# Designing a minibinder for a Myxococcaceae DUF2141 protein

How does a small helical protein cover a greasy surface while satisfying the charges around it? That is the problem posed by this site on a DUF2141 domain-containing protein from Myxococcaceae, where strands carry aliphatic and aromatic side chains and nearby loops carry both acids and bases.

Target sequence: MKPLFAASLLLLAANAHAATLTLDIQGLTKKTGHVLIAVHADEASFNDKGKPAAVRTVEVKDAKVTVTIPDLAPGTYAVSLFHDANDNNKLDTNFIGIPKEGYGFSNNVGARGKPKFDEAKFTLAADGTVLTLTVF

Starting 66-residue minibinder: SDDPADIAAGKMITLRMEIIETRRLIEESEDPEVRRRLEELLARLIRRYRFYINKYRKLMEQKANQ

Predicted complex (target, then binder):
Amino acid sequence: MKPLFAASLLLLAANAHAATLTLDIQGLTKKTGHVLIAVHADEASFNDKGKPAAVRTVEVKDAKVTVTIPDLAPGTYAVSLFHDANDNNKLDTNFIGIPKEGYGFSNNVGARGKPKFDEAKFTLAADGTVLTLTVF
Amino acid sequence: SDDPADIAAGKMITLRMEIIETRRLIEESEDPEVRRRLEELLARLIRRYRFYINKYRKLMEQKANQ
Repeated sequence: MKPLFAASLLLLAANAHAATLTLDIQGLTKKTGHVLIAVHADEASFNDKGKPAAVRTVEVKDAKVTVTIPDLAPGTYAVSLFHDANDNNKLDTNFIGIPKEGYGFSNNVGARGKPKFDEAKFTLAADGTVLTLTVF
Repeated sequence: SDDPADIAAGKMITLRMEIIETRRLIEESEDPEVRRRLEELLARLIRRYRFYINKYRKLMEQKANQ
């Protein structure tokens, strides 16, 4: 009959919910506005059929922005973002106000349009993961 | 995340990407009927994008007032 060691089980549970994703975002041609970031835990979220695991809105003051997103379970994710350099979250008139550039995805895919989840997906390690994303 | 603001932001980000893709397809279209249908889709996407921008803004204002 083995004695119960609850400490081992608690350590596994704690690690499962405490990973940090760090995003080093670069290629910001204008140093104004905000970057809106969504972290997707599955294909449904990535394709607007679910909800994101996390969202961040970060002010841009430089050509690079570092964003940390804590408290994620280790596993498979994809990141999508766009840079609203003029803070035009309101479309006042028509589609001309939405620029054709200023977006990015994990693995730096999507230069020719929205990528598939499998192209953008990466593994968030239990010890954390750092991604460099280049805005197109 | 079950946060309604996060859900609205996710929709904003996805809709913005769909709008960009649709504008690209319009520019590449050579068939007038295909172009017309893409322009109709673009109009619907822009209306949905505006809806979620307003929803996100209101939800963030509510959080700031808590």

All structures and effects on binding here are computed, not measured. Substitutions are always in the binder, and each variant is built from and compared with the running best, initially the starting design.

1. What do p.Ala9Leu and p.Arg50Leu do to binding? Result: They weaken predicted binding. Binder Ala9 rests on target Val55, while binder Arg50 grazes target Thr93 and Asn94. The variant has no reliable placement, so contacts cannot show which leucine is responsible.

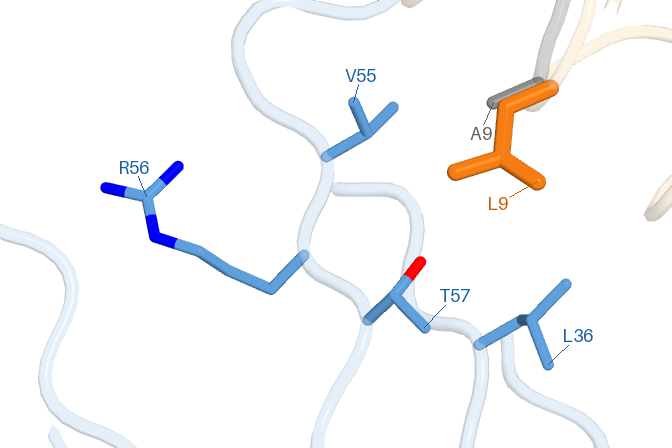
The p.Ala9Leu site, with the old side chain gray, the new one orange and target Leu36, Val55 and Thr57 blue. In every panel, a dashed line is a polar contact in that particular model; only those that persist from model to model count as bonds in the text.

2. Do p.Lys11Ile, p.Leu42Val and p.Ile46His bring about stronger binding? Result: No, predicted binding weakens. Binder Lys11 pairs with target Asp48, and binder Leu42 and Ile46 meet target Phe95. The new arrangement is uncertain, but isoleucine cannot keep the salt bridge.

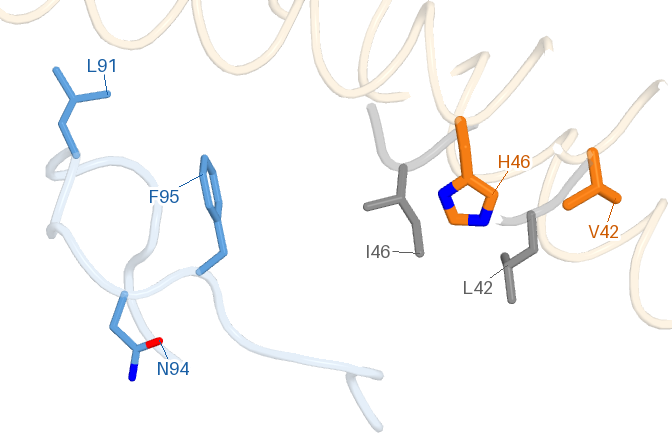
Substitutions p.Ile46His and p.Leu42Val beside target Leu91, Asn94 and Phe95.

3. Is it true that p.Asp2Ser, p.Arg48Lys and p.Tyr49Phe would leave binding unaffected? Result: No, binding is expected to drop. Binder Asp2 and Arg48 form salt bridges with target Lys51 and Asp48 respectively, and binder Tyr49 contacts target Leu91 and Ile98. No dependable complex emerges, though losing the charge at position 2 may contribute.

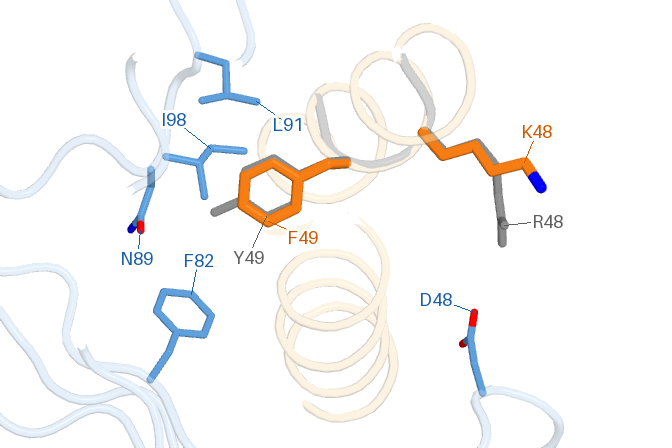
Substitutions p.Tyr49Phe and p.Arg48Lys overlaid on the earlier pose, with target Asp48, Leu91 and Ile98.

4. Would swapping the running best for the p.Pro32Glu, p.Ile53Ala variant improve our hit? Result: No, it is a lateral change in predicted binding. Binder position 32 has no lasting contact either way, and alanine at 53 still reaches target Asn89, suggesting that bulk there is dispensable.

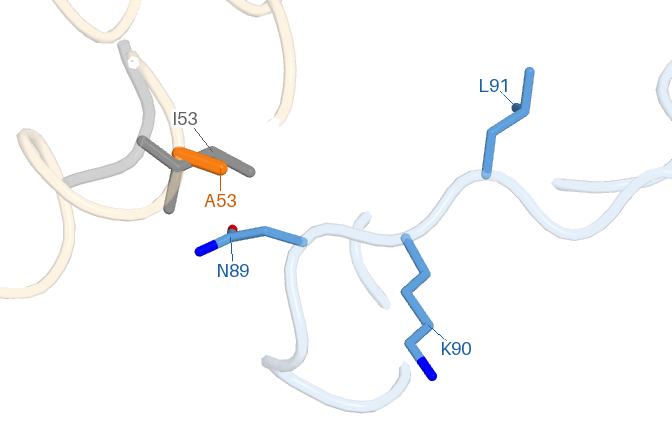
Substitution p.Ile53Ala beside target Asn89, Lys90 and Leu91.

5. What do p.Ile13Glu, p.Arg16Trp and p.Arg23Phe do to binding? Result: They greatly weaken predicted binding. Binder Ile13 nestles among target Leu36, Ile37, Ala38, Ser80 and Phe82, and both arginines contact target Ile98. The variant's position is unresolved, but burying a charge in that largely nonpolar patch is probably costly.

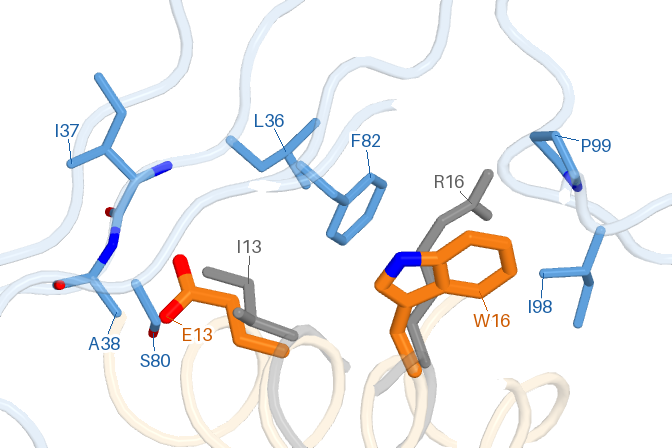
Substitutions p.Arg16Trp and p.Ile13Glu overlaid on the earlier pose, with target Leu36, Phe82 and Ile98.

6. Do p.Arg24Asn and p.Ile46Leu bring about stronger binding? Result: No, predicted binding roughly matches the running best. Binder position 24 trades a glancing contact with target Arg112 for a hydrogen bond to target Lys100. Leucine at 46, similarly greasy to isoleucine, keeps the contact with target Phe95.

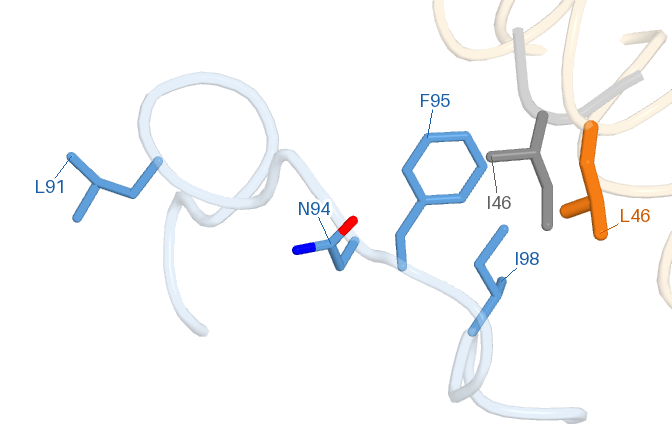
Substitution p.Ile46Leu among target Leu91, Phe95 and Ile98.

7. Is it true that p.Lys11Glu, p.Arg23Ala and p.Arg24Met would leave binding unaffected? Result: No, modelled binding drops. The new geometry is unclear, but glutamate may repel target Asp48 where lysine attracts it, and alanine cannot keep binder Arg23's hydrogen bond to the backbone of target Ile98.

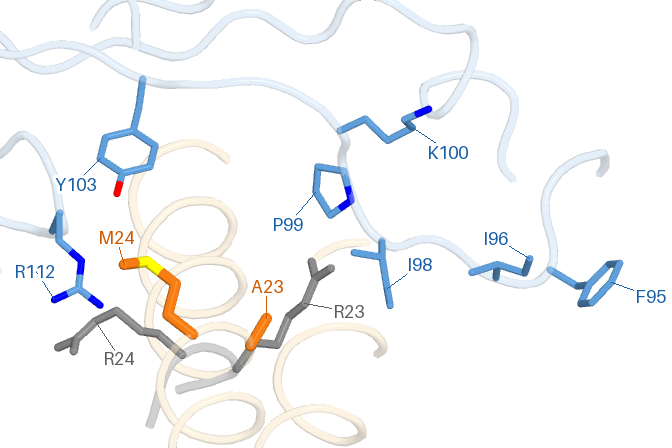
Substitutions p.Arg23Ala and p.Arg24Met near target Ile98, Lys100 and Arg112.

8. Would switching to the p.Ala9Leu, p.Arg16Lys variant improve our hit? Result: Yes, it is a large predicted improvement, and both substitutions carry forward. Binder Leu9 reaches target Leu36 as well as Val55. Binder Lys16 keeps arginine's contact with target Phe82, leaves target Ile98 and forms a salt bridge with target Glu101. Elsewhere, binder Lys11 and Thr14 gain hydrogen bonds to target Asp48. Fuller nonpolar packing and charge pairing plausibly both help, though neither substitution is tested alone.

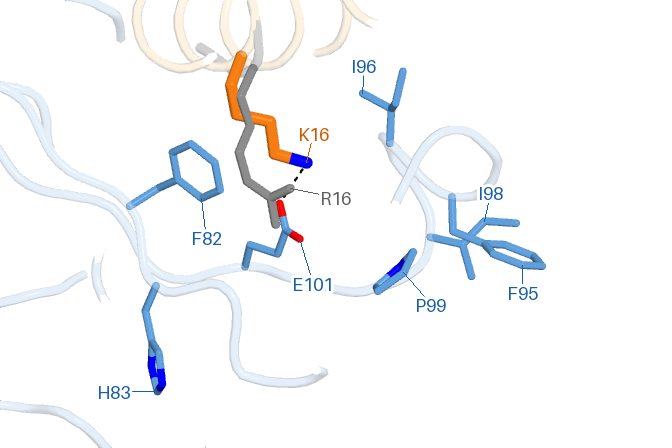
Substitution p.Arg16Lys with target Phe82, Ile98 and Glu101.

9. What do p.Lys16His, p.Ile46Trp and p.Arg57Tyr do to binding? Result: They sharply weaken predicted binding. Binder His16 still touches target Glu101, but the salt bridge is gone. Binder Trp46 gains packing against target Phe95, and position 57 moves from target Leu91 to Asn89, apparently without compensating.

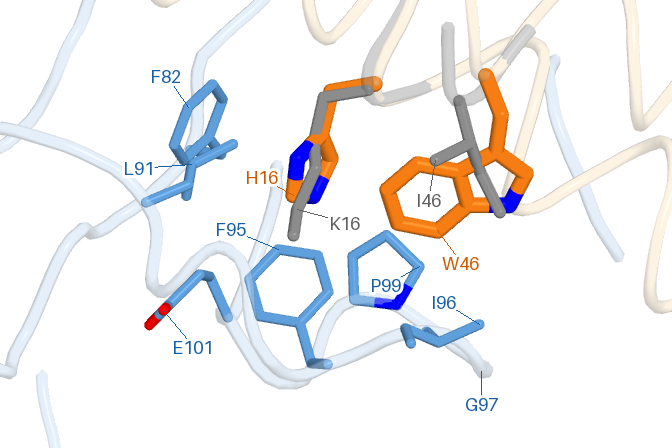
Substitutions p.Lys16His and p.Ile46Trp with target Phe82, Phe95 and Glu101.

10. Do p.Lys11Asn, p.Ile13Ala and p.Arg50Leu bring about stronger binding? Result: No, predicted binding is far weaker. They remove the charge facing target Asp48, the bulk against target Leu36 and Phe82, and the side chain bonded to target Thr93's backbone. Without a trustworthy new structure, any of these could matter.

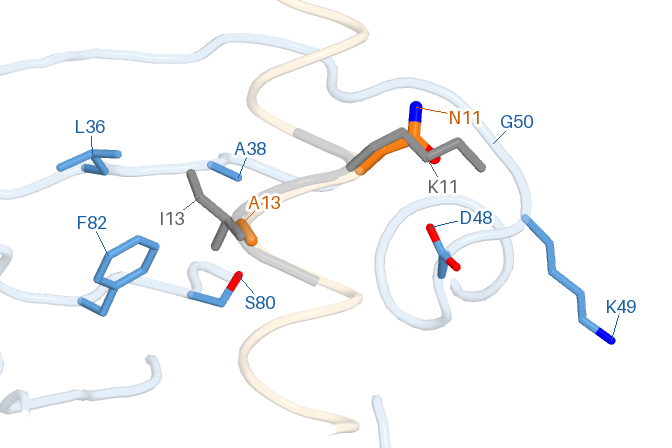
Substitutions p.Ile13Ala and p.Lys11Asn overlaid on the earlier pose, with target Leu36, Asp48 and Phe82.

11. Is it true that p.Glu18Leu and p.Arg50Asn would leave binding unaffected? Result: No, binding is expected to fall steeply. Binder Glu18 lies against target Lys114, which leucine only skims, perhaps sacrificing a favorable charge attraction. Binder position 50 loses its hydrogen bond to target Thr93, as binder Thr14 does to target Asp48.

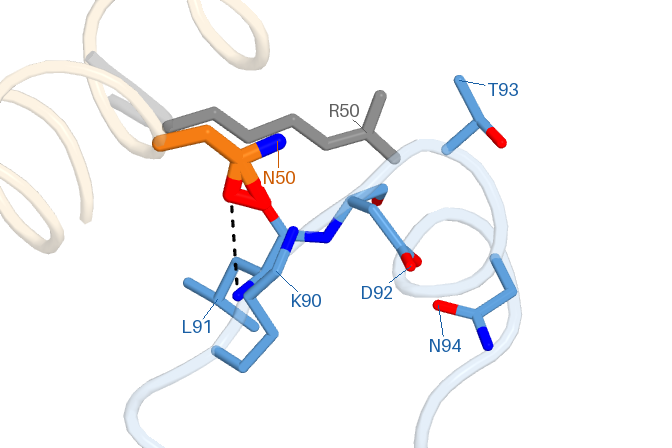
Substitution p.Arg50Asn near target Leu91, Asp92 and Thr93.

12. Would adopting the p.Ile19Val, p.Tyr49Asn variant improve our hit? Result: No, it is a major predicted setback. Binder position 19 has no consistent partner before or after, and position 49 goes from brushing target Phe82 to brushing Phe95. These contacts explain little, although binder Thr14 again loses its hydrogen bond.

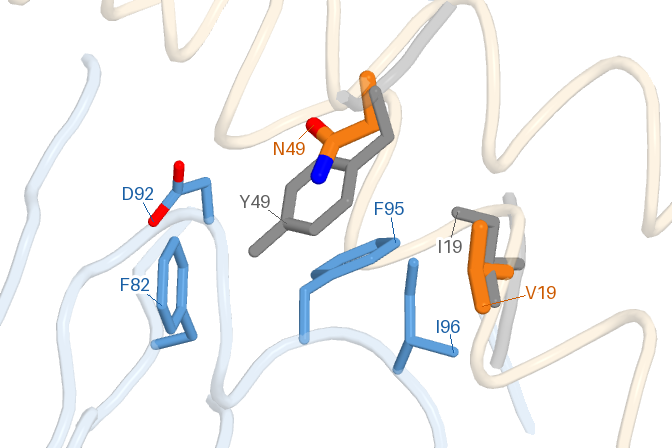
Substitutions p.Tyr49Asn and p.Ile19Val near target Phe82 and Phe95.

13. What do p.Asp6Glu and p.Leu9Gly do to binding? Result: They weaken modelled binding severely. Binder position 6 stays against target Val55, but glycine at 9 retains only a faint contact with target Leu36. The binder shifts, losing contacts with target Lys51 and Pro52. Glycine probably both leaves a gap and loosens the helix.

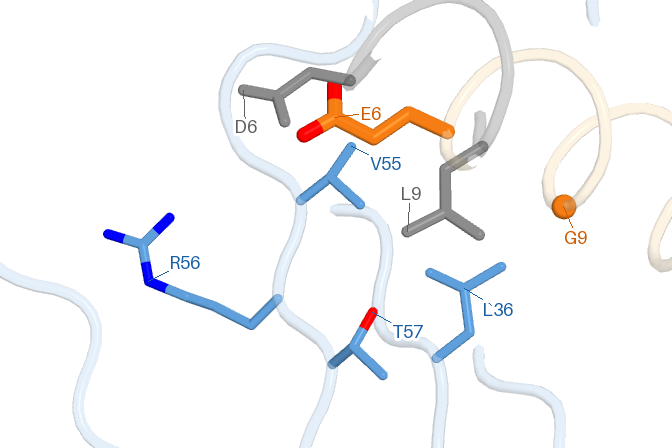
Substitutions p.Asp6Glu and p.Leu9Gly beside target Leu36 and Val55.

14. Do p.Asp6Glu, p.Arg23Asp and p.Tyr56Ala bring about stronger binding? Result: No, predicted binding is much weaker. Binder Asp6 sits against target Val55, while binder Arg23 and Tyr56 now make only marginal contacts. The variant cannot be placed with confidence, and the cause remains open.

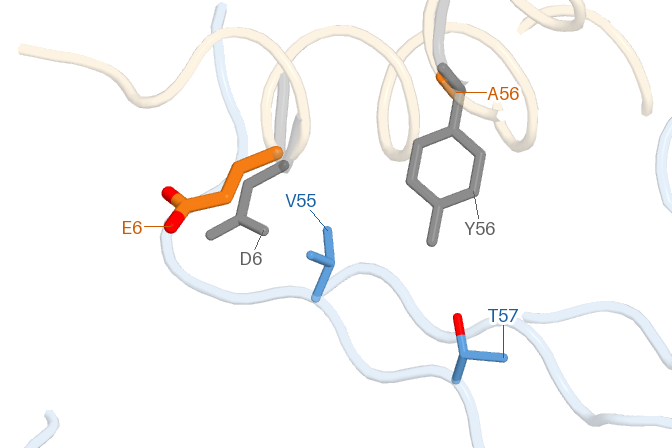
Substitutions p.Asp6Glu and p.Tyr56Ala overlaid on the earlier pose, with target Val55 and Thr57.

15. Is it true that p.Thr14Lys and p.Arg24Tyr would leave binding unaffected? Result: No, computed binding drops sharply. Binder Thr14 hydrogen-bonds to target Asp48, and binder Arg24 lies along target Arg112 and Gly113. The new contacts are unknown, but a long lysine may not fit where threonine does.

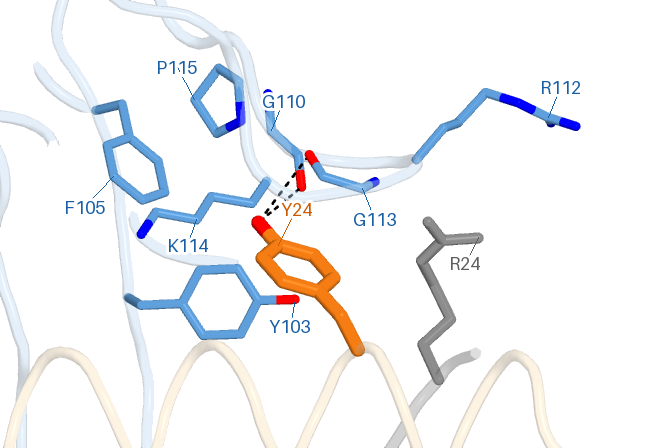
Substitution p.Arg24Tyr near target Arg112, Gly113 and Lys114.

16. Would moving to the p.Asp6Met, p.Tyr56Leu, p.Arg57Val variant improve our hit? Result: No, it is a large predicted setback. The binder docks differently: position 6 leaves target Val55 for a patch including His40 and Phe46, while positions 56 and 57 move from target Thr57 and Leu91 onto Phe82. The added greasy surface may encourage this alternative arrangement.

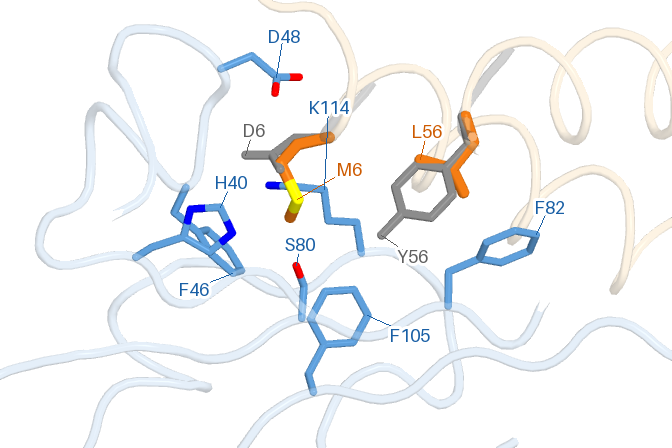
Substitutions p.Asp6Met and p.Tyr56Leu, with the old binder overlaid on the new pose beside target His40, Phe46 and Phe82.

17. What do p.Leu15Thr, p.Arg50Asn and p.Ile53Ala do to binding? Result: They strengthen predicted binding, and all three carry forward. Binder Asn50 settles against target Lys90 and Leu91, hydrogen-bonding to the backbone of Leu91 instead of Thr93. Binder Thr15 eases away from target Asp48, binder Ala53 remains peripheral, and binder Ile46 gains contacts with target Leu91 and Thr93. Smaller side chains may let this loop fit more closely. Asn50 finds no stable partner in variant 11, so its value probably depends on context.

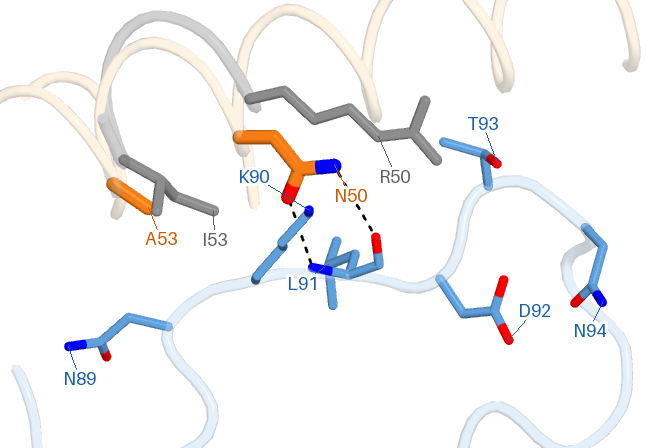
Substitutions p.Arg50Asn and p.Ile53Ala beside target Asn89, Lys90, Leu91 and Thr93.

18. Do p.Asp6Ile, p.Lys11Ile and p.Lys16Leu bring about stronger binding? Result: No, predicted binding weakens greatly. Binder Asp6 touches target Val55, and the lysines pair with target Asp48 and Glu101. No convincing complex is found, plausibly because nonpolar replacements can form neither salt bridge.

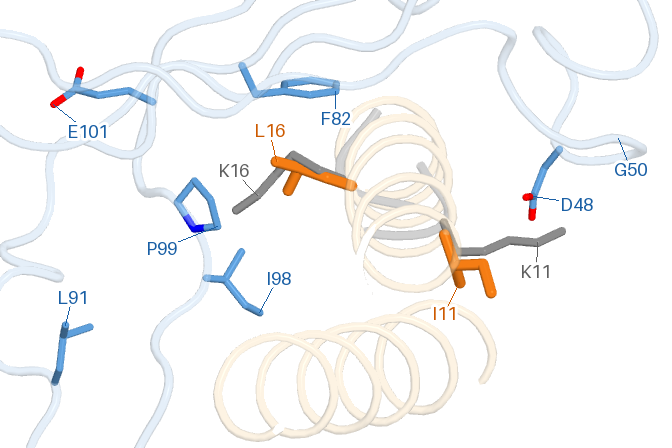
Substitutions p.Lys16Leu and p.Lys11Ile with target Asp48, Phe82 and Glu101.

19. Is it true that p.Leu9Trp and p.Ala53Thr would leave binding unaffected? Result: No, modelled binding falls substantially. Binder Leu9 fits against target Leu36 and Val55, whereas binder Ala53 hardly reaches target Asn89. The variant's orientation is uncertain, but tryptophan may be too large for leucine's space.

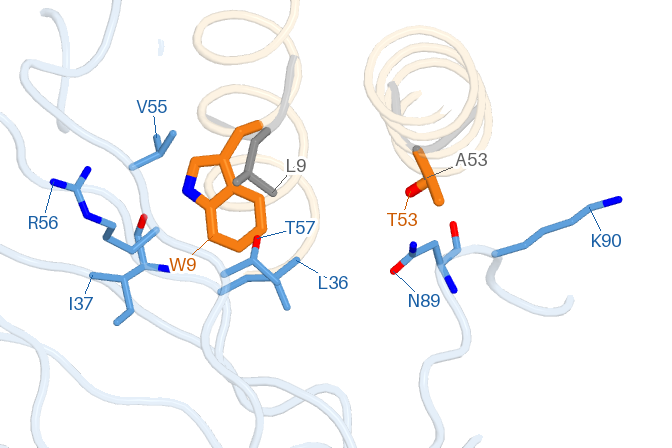
Substitutions p.Leu9Trp and p.Ala53Thr overlaid on the earlier pose, with target Leu36, Val55 and Asn89.

The overall best is variant 17, carrying p.Ala9Leu, p.Leu15Thr, p.Arg16Lys, p.Arg50Asn and p.Ile53Ala. Its interface is confidently modelled, and its predicted binding is far better than the starting design's.

Final sequence: SDDPADIALGKMITTKMEIIETRRLIEESEDPEVRRRLEELLARLIRRYNFYANKYRKLMEQKANQ

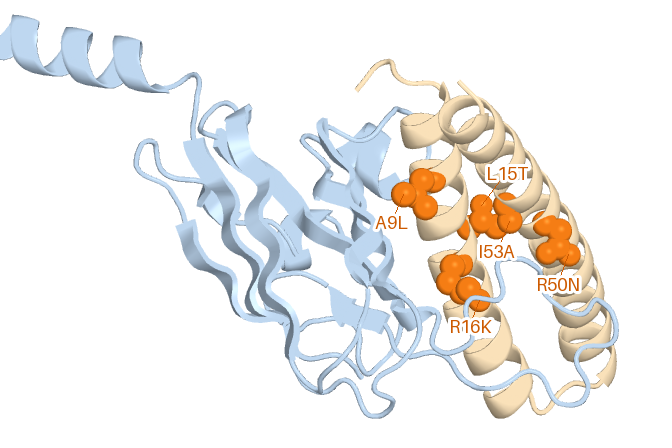
The final complex, with the target pale blue, the binder pale orange and side chains that differ from the start as orange spheres.

What does this target want? The predictions favor a first helix that lays nonpolar side chains across the target's strands: binder Leu9 on target Leu36 and Val55, binder Ile13 on the patch around target Ala38 and Phe82, and binder Met17 and Ile20 by target Tyr103. Around that core they favor polar partners, with binder Lys16 facing target Glu101, binder Lys11, Thr14 and Arg48 engaging target Asp48, and binder Asp2 meeting target Lys51. On the second helix, aliphatic residues at 42 and 46 cover target Phe95, while binder Tyr49 and Asn50 meet target Leu91, with a small residue sufficient at 53.

The predictions disfavor variants with glycine or tryptophan at binder position 9, glutamate or alanine at 13, or replacements for Asp6, Lys11 or Lys16. Because every variant combines substitutions, these preferences are inferences, but together they point to medium-sized nonpolar side chains at the center and matched charges around the edge.